# A minibinder against a small Halorussus zinc finger protein

The target is a small CPxCG-related zinc finger protein from Halorussus.

Target sequence: MSGFRFECAYCDELVVSESVDAVKANAEAHLEAHRDEMRDVFTVAFGGTDCQNECGYVFPEDVDEEVGFECRACGHDNFPPFVTQYVYWRIEKTESVDTPRSETDSDDDR

Starting binder, 69 residues: QPNFDFDKLDFMTMAEFYRAAKKGEVTEEQKEKFIAAVDRQLEERKELDPDPRLFQNFVKKIIRVIKAQ

Predicted starting complex, target first:
């Protein structure tokens, strides 16, 4: 049975489901607790990137200090579009549909 | 010593690589490995990510830096 997993980089939380949409939704919800810890990565990733509300604001690039997720021009919270991409590029497929009983269960039969 | 796990190319690894590249601290081998890893992951994750624009924009920014060196 195919499955997907997301390991939090900031704590021991692990999200597992057969549905990629379920892993995505649960991981995004979990990462709200880690917004402050994610500002560093956001600052680098969104530097030079347009506010996702299409207001024309561009996040500062190559700044020494972390920026907030809220657009300074329109107030839009850019955390959701950022965290969606962050999660998609960290989700792993579990190709263990046939694996849970492959090597370990075979040893037990002996 | 910056060591990058390009087998797990996520936004955290990309941020670390970008910072190292801005400082001139990445090797030509690391630049080549980064590019190969991006191509591989875009192909492998094609069906999972319905809108990869933010990832692609981040990659473009990194490539601009490493090619300017």
């Amino acid at each position: 049975m195919s499955g997907f997993r997301f390991e939090c980089a900031y704590c021991d939380e692990l999200v597992v489901s057969e549905s990629v949409d379920a892993v995505k939704a649960n991981a995004e919800a979990h990462l709200e607790a880690h917004r402050d810890e994610m500002r560093d990565v956001f600052t680098v990733a969104f530097g030079g990137t347009d506010c996702q509300n299409e207001c024309g604001y561009v996040f500062p690039e190559d700044v020494d200090e972390e920026v907030g997720f809220e657009c300074r021009a329109c107030g839009h919270d850019n955390f959701p579009p950022f965290v969606t991409q962050y999660v998609y590029w960290r989700i792993e497929k579990t190709e263990s549909v046939d694996t849970p009983r492959s090597e370990t269960d075979s040893d037990d039969d002996r | 010593q910056p060591n990058f796990d390009f087998d797990k190319l996520d936004f955290m690894t990309m941020a670390e690589f970008y910072r190292a590249a801005k400082k001139g601290e990445v090797t030509e081998e690391q630049k080549e490995k980064f590019i190969a890893a991006v191509d591989r992951q875009l192909e492998e994750r094609k069906e999972l990510d319905p809108d990869p624009r933010l990832f692609q924009n981040f990659v473009k920014k990194i490539i601009r830096v490493i090619k300017a060196q």

The site is largely helical. Target V44, A45, F82, Y86, Y88 and W89 offer nonpolar surface to the binder's three helices, while target D40, E61, D62 and R90 supply charges. All structures and binding outcomes here are computed, not measured.

## Around target V44 and Q85

The first variant is A15K/K61E. Binder A15 rests on target V44, and K61 hydrogen-bonds to the backbone of target V44 and G47 while touching target E61. The computed result is much weaker binding. K15 gains a salt bridge to target D40, but the new glutamate loses the backbone bonds and sits near target E61. Charge repulsion may contribute, as may extra bulk at position 15.

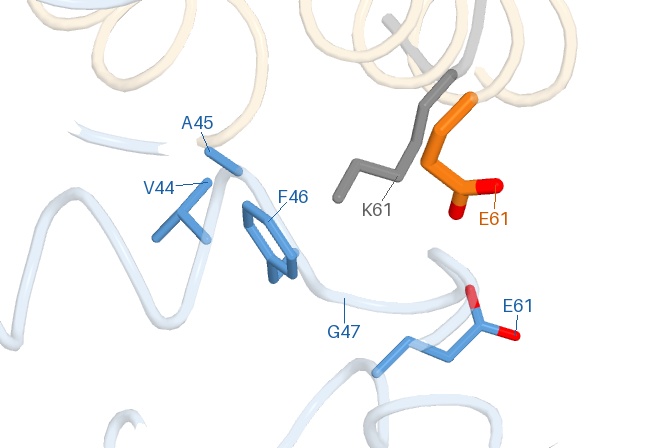
K61E beside target V44, G47 and E61, with the old side chain gray, the new one orange and target residues blue. Each close-up shows one of several predicted models, with close polar atoms joined by dashes; only those that persist from model to model count as bonds in the text.

D51N/K61R changes the same lysine along with binder D51, whose backbone bonds to target Q85. The binder is expected to bind less tightly. R61 keeps the backbone bonds and adds a salt bridge to target E61, whereas N51 only grazes Q85. The lost loop bond may outweigh the new charge pair.

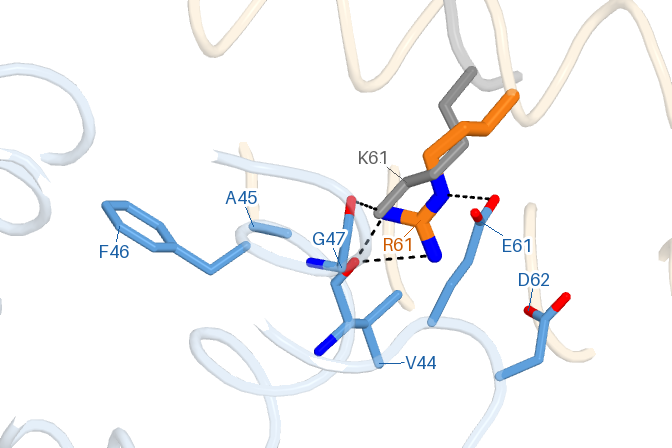
K61R with target V44, G47, E61 and D62.

In D49A/P52N, binder D49 starts out bonded to target Q85 and W89 and lying against Y88, while P52 skims Q85. The modelled hold is about as tight as that of the best design so far, still the starting sequence. A49 keeps only the Y88 contact and N52 adds little, so the aspartate's hydrogen bonds seem dispensable.

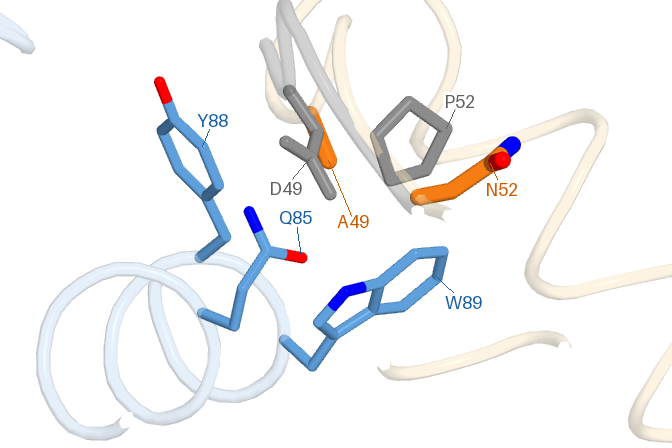
D49A/P52N near target Q85, Y88 and W89.

R19E/F58Y alters binder R19, salt-bridged to target D40, and F58, seated on target V44 and A45. The binder likely binds far more loosely. E19 cannot pair with an aspartate, and binder M12 loses target A9 and Y86. Y58 keeps the old ring's contacts, making charge reversal the more visible suspect, though the hydroxyl may also cost something.

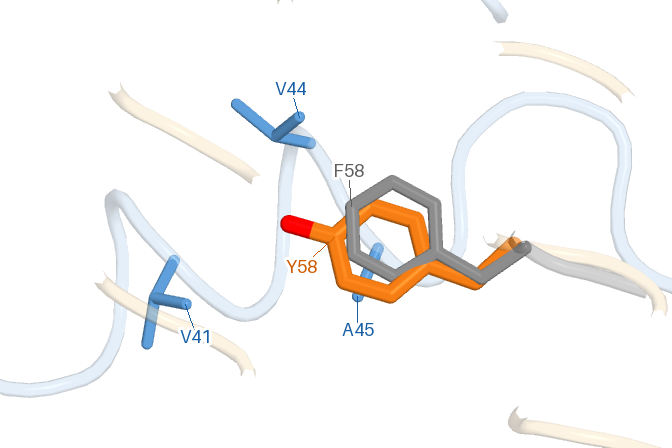
F58Y beside target V41, V44 and A45.

## Target W89 and the charged rim

Q1G/Q41R replaces binder Q1, which has no lasting target contact, and Q41, which leans on target W89. The calculation gives tighter binding. G1 also stays clear, while R41 lies against W89, bonds to its backbone and forms a salt bridge with target E92, as binder R45 now does too. Arginine's long chain and charged tip plausibly explain the gain. Both mutations carry forward.

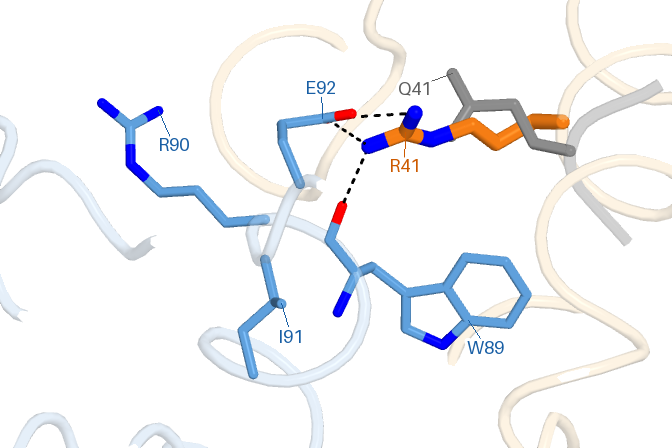
Q41R with target W89, I91 and E92.

K8S/R19F changes binder K8, which touches target E92, and R19, which pairs with target D40 and touches V44. Binding is expected to be weaker. S8 hardly reaches E92, and F19 keeps V44 but has no salt bridge. Removing positive charges near acidic residues is a likely cause.

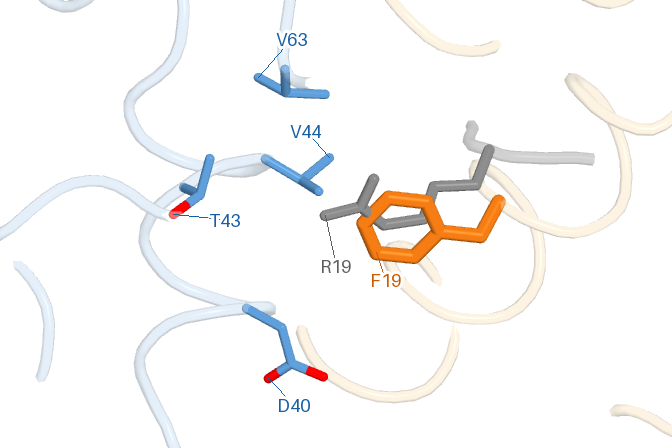
R19F near target D40 and V44.

In F11Y/R45Q, binder F11 nestles among target A45, F82, Q85, Y86 and W89. Binder R45 touches W89, bonds to the backbone of target Y88 and I91, and pairs with E92. The predicted hold is tighter than that of the best design so far. Y11 keeps the same neighbors, and Q45 keeps everything but the salt bridge. Binder M12 gains target Y10, and P52 gains W89. The contacts do not clearly explain the improvement or assign it to either mutation. Both join Q1G/Q41R in the best design so far.

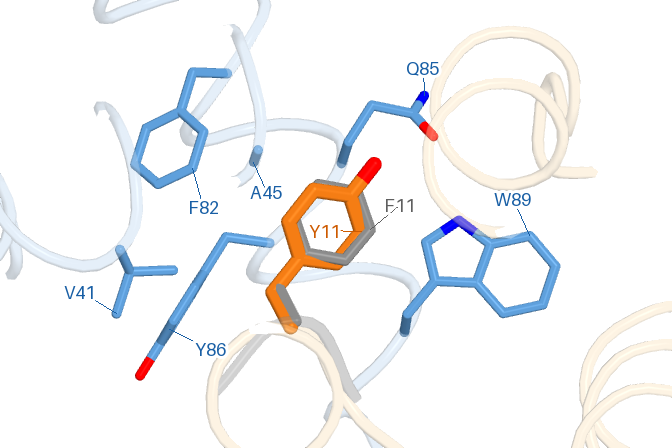
F11Y among target A45, F82, Q85, Y86 and W89.

## Helix 3 and the loops

V59A/K61R combines binder V59, which makes no stable target contact, with K61, the donor to the backbone of target V44 and G47. The binder likely binds as before. A59 stays out of contact, and R61 keeps those bonds and adds one to target A45. Arginine appears tolerated, pointing toward D51N in the earlier loss, although the background differs.

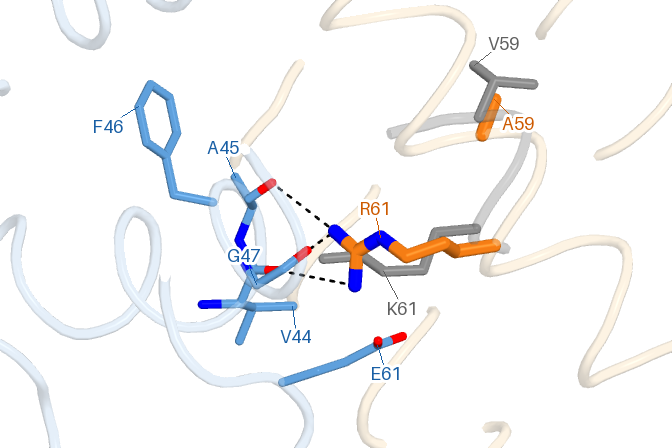
V59A/K61R with target V44, A45 and G47.

For K23R/D49A, binder K23 has no regular partner and D49 now just brushes target Y88. Computed binding is essentially unchanged. R23 finds no partner either, while A49 settles against target Y88 and W89. Again, position 49 seems not to need a carboxylate.

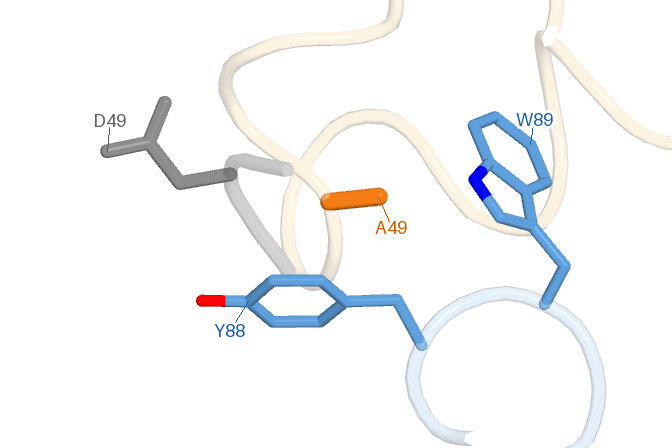
D49A beside target Y88 and W89, with the old binder overlaid on the new pose.

D10T/N57H changes binder D10, salt-bridged to target R90, and N57, which has no persistent contact. The binder is expected to bind about as tightly. T10 touches R90 without pairing charges, and H57 bonds to target T49 and the G48 backbone. Loss and gain may cancel, or both may be small. These neutral variants are not carried forward.

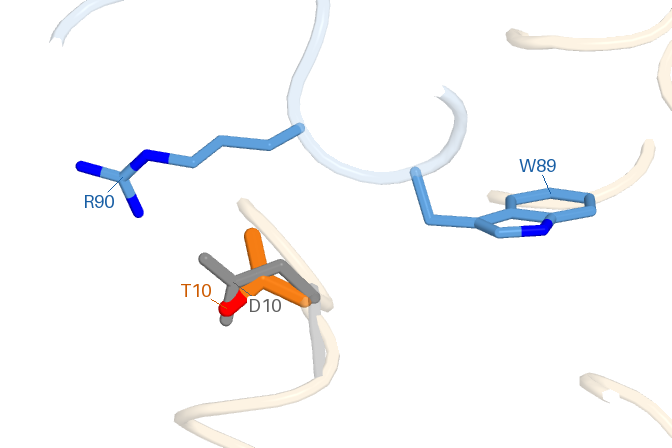
D10T near target W89 and R90.

## The nonpolar center and its neighbors

In A15R/P52S, binder A15 begins against target V41 and V44, and P52 against target W89. The modelled hold is far looser than that of the best design so far. R15 pairs with target D40, but S52 loses contact and the bridge from binder D10 to target R90 disappears. As with A15K, reaching D40 is not enough, which suggests that long side chains crowd this spot.

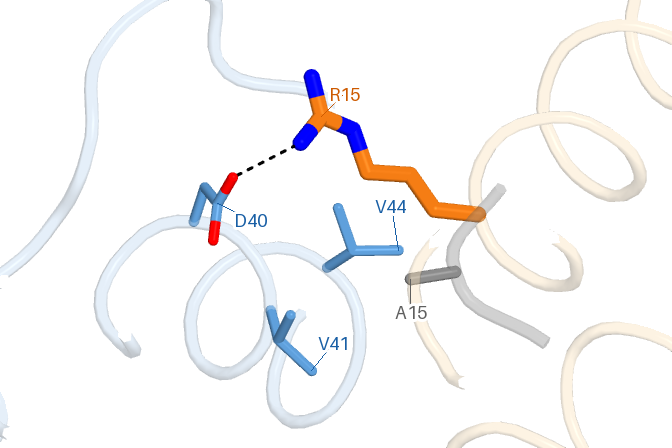
A15R with target D40, V41 and V44.

K22N/F58R replaces binder K22, paired with target D62, and F58, which covers target V44 and A45. The binder likely binds much more loosely. N22 loses contact, R58 only skims target A45 and T49, and binder Y18 loses its bond to D62. Giving up both a salt bridge and aromatic packing probably accounts for the drop.

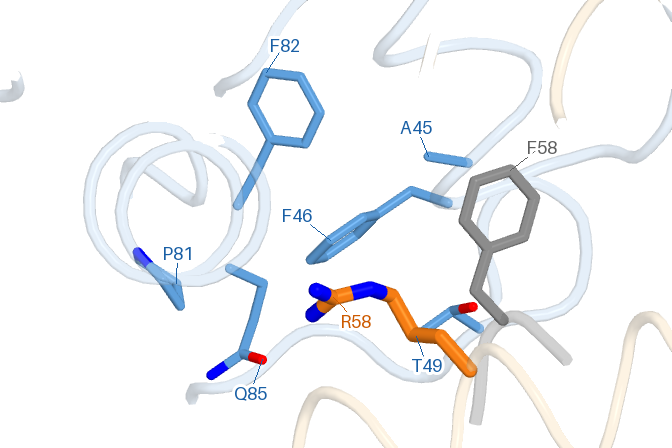
F58R near target A45 and T49, with the old binder overlaid on the new pose.

D10T/F55Y revisits binder D10, the partner of target R90, together with F55, which lies on target W89. Weaker binding is computed. T10 scarcely meets R90, and Y55 trades W89 for target T84, Q85 and Y88. The added hydroxyl may disfavor the ring's old position, though the missing salt bridge could contribute.

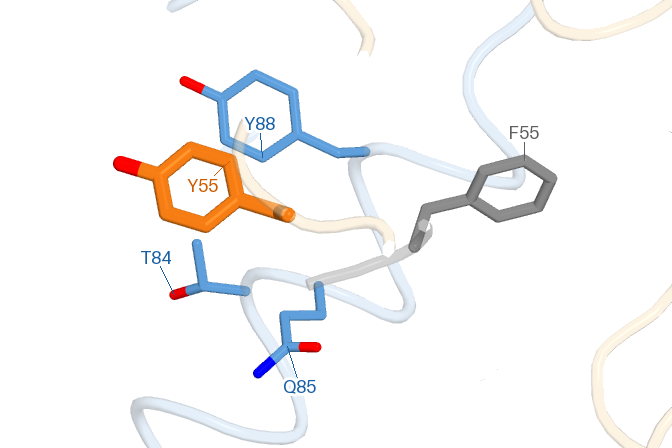
F55Y near target T84, Q85 and Y88, with the old binder overlaid on the new pose.

D10T/K61N pairs the same replacement of D10 with a change at binder K61, bonded to the backbone of target V44 and G47. The binder is expected to bind less tightly. N61 preserves those bonds, but T10 lacks the bridge to target R90, and binder Q45 loses its bonds to the target backbone. Hydrogen bonding at 61 seems insufficient by itself; charge or reach may also matter.

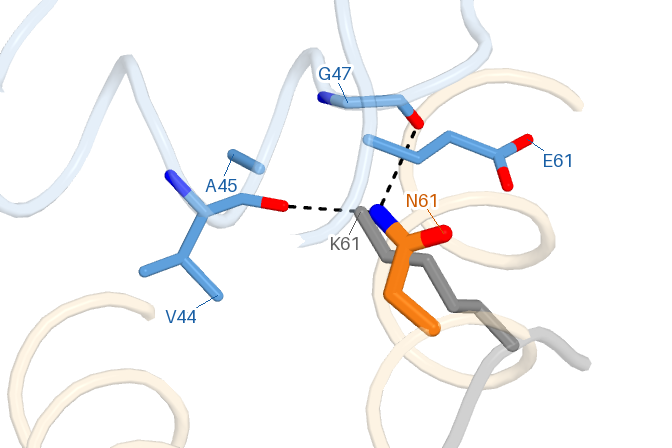
K61N beside target V44 and G47.

In Y18R/P52R, binder Y18 covers target V44 and bonds to D62, while P52 touches target W89. The predicted hold is far looser than that of the best design so far. The pose shifts, R18 bonds to the target G47 backbone instead, R52 makes no lasting contact, and binder Y11 leaves W89. The original rings may help seat the binder.

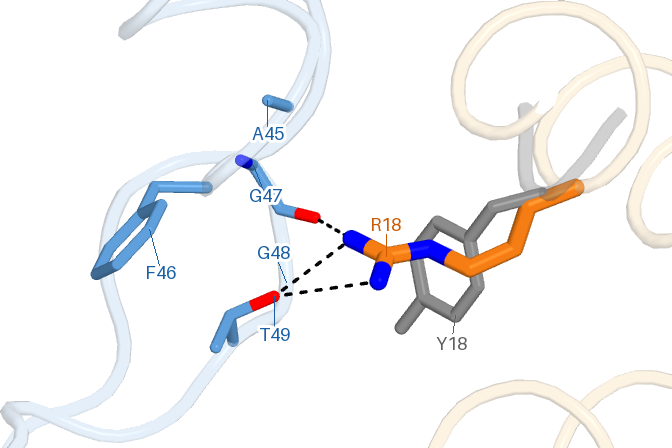
Y18R near target A45 and G47, with the old binder overlaid on the new pose.

F55Y/K61Y replaces binder F55, on target W89, and K61, bonded to the backbone of target V44 and G47. The binder likely binds much more loosely. Y55 has no stable contact, and Y61 lies on target V44 and A45, bonding to the A45 backbone instead. Tyrosine at 55 has again left W89, and losing lysine's bonds may compound that.

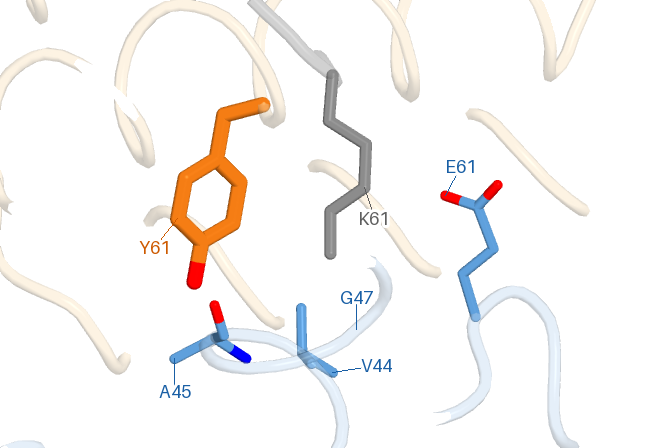
K61Y with target V44, A45 and G47.

F55M/K61S changes the same residues, with the same initial contacts. The calculation gives weaker binding. M55 stays on target W89, whereas S61 loses contact. Serine is probably too short to reach the target backbone, though methionine may also pack less well than a ring.

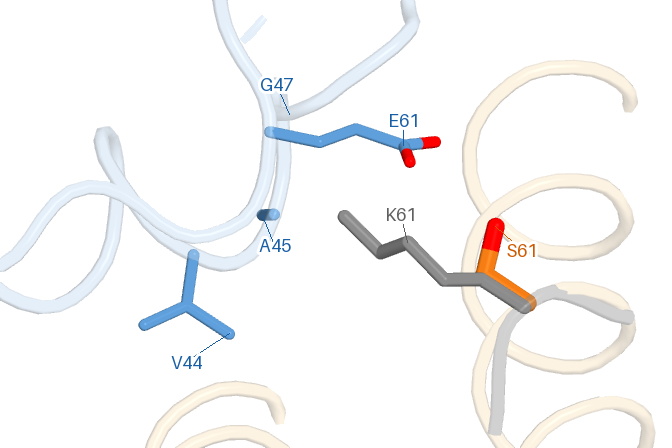
K61S near target V44 and G47.

## Around target Q85, Y88 and W89

In R41Y/L54T, binder R41 lies along target W89 and bonds to the backbone of W89 and I91. Binder L54 touches target Q52 and Q85. Binding is expected to be much weaker. Y41 retains W89 but not I91, T54 trades Q52 for target F46, and binder Q45 loses its bond to target Y88. A thinner hydrogen-bond network and a smaller, more polar residue at 54 could both be responsible.

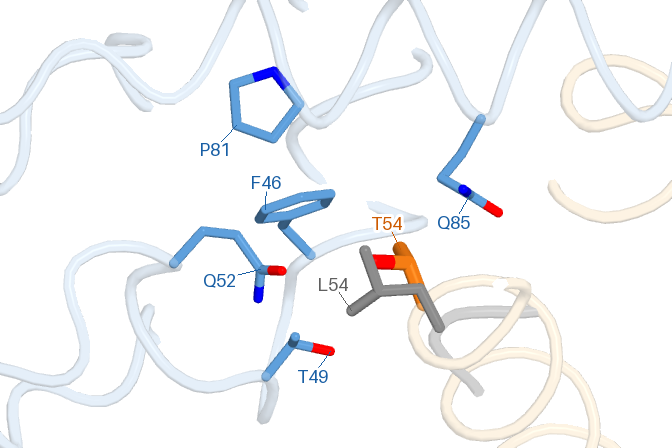
L54T among target F46, Q52 and Q85.

Y11I/L48F changes binder Y11, set among target A45, F82, Q85, Y86 and W89, and L48, which meets target F4, V20, Y88 and I91. The modelled hold is far looser than that of the best design so far. F48 keeps leucine's neighbors, while I11 gains target V41 but loses A45, F82 and Q85. Isoleucine probably underfills the ring's space, though phenylalanine could also crowd position 48.

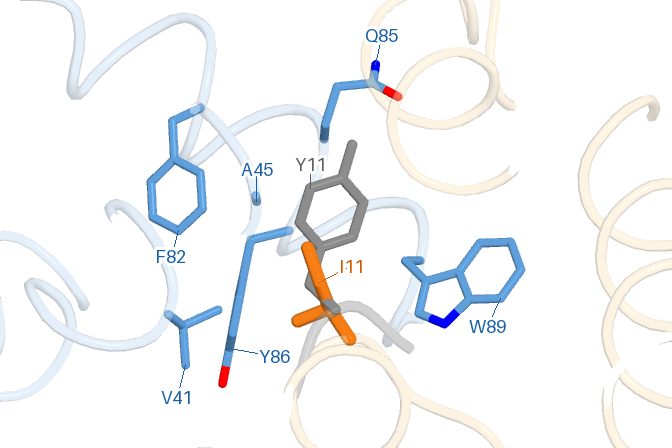
Y11I with target V41, A45, F82, Q85, Y86 and W89.

## What the target wants

The best design overall is Q1G/F11Y/Q41R/R45Q, predicted to bind more tightly than the start, with a confidently modelled interface.

Final sequence: GPNFDFDKLDYMTMAEFYRAAKKGEVTEEQKEKFIAAVDRRLEEQKELDPDPRLFQNFVKKIIRVIKAQ

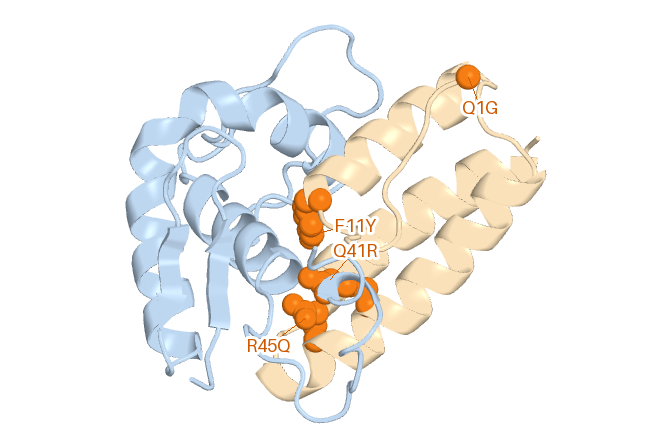
The final complex, with the target pale blue, the binder pale orange and side chains that differ from the start as orange spheres.

Mutations came in pairs, so preferences at single positions remain inferences. The predictions favor a nonpolar center: an aromatic ring at binder position 11, a small residue at 15, and Y18 and F58 over target V44. Binder L42, P52 and F55 cover target W89, while L48 and L54 extend the packing.

Around that center, they favor polar side chains that reach the target backbone: arginine at 41, glutamine at 45 (tested together with Y11), and lysine or possibly arginine at 61. The favored design also pairs binder D10, R19, K22 and E47 with target R90, D40, D62 and K93, respectively. Binder positions 23, 49 and 59 tolerate the changes tried.

The predictions argue against long charged residues at 15, acids at 19 or 61, tyrosine at 55, and giving up the rings at 11, 18 or 58. A new salt bridge is not enough to predict tighter binding when existing contacts are lost along the way.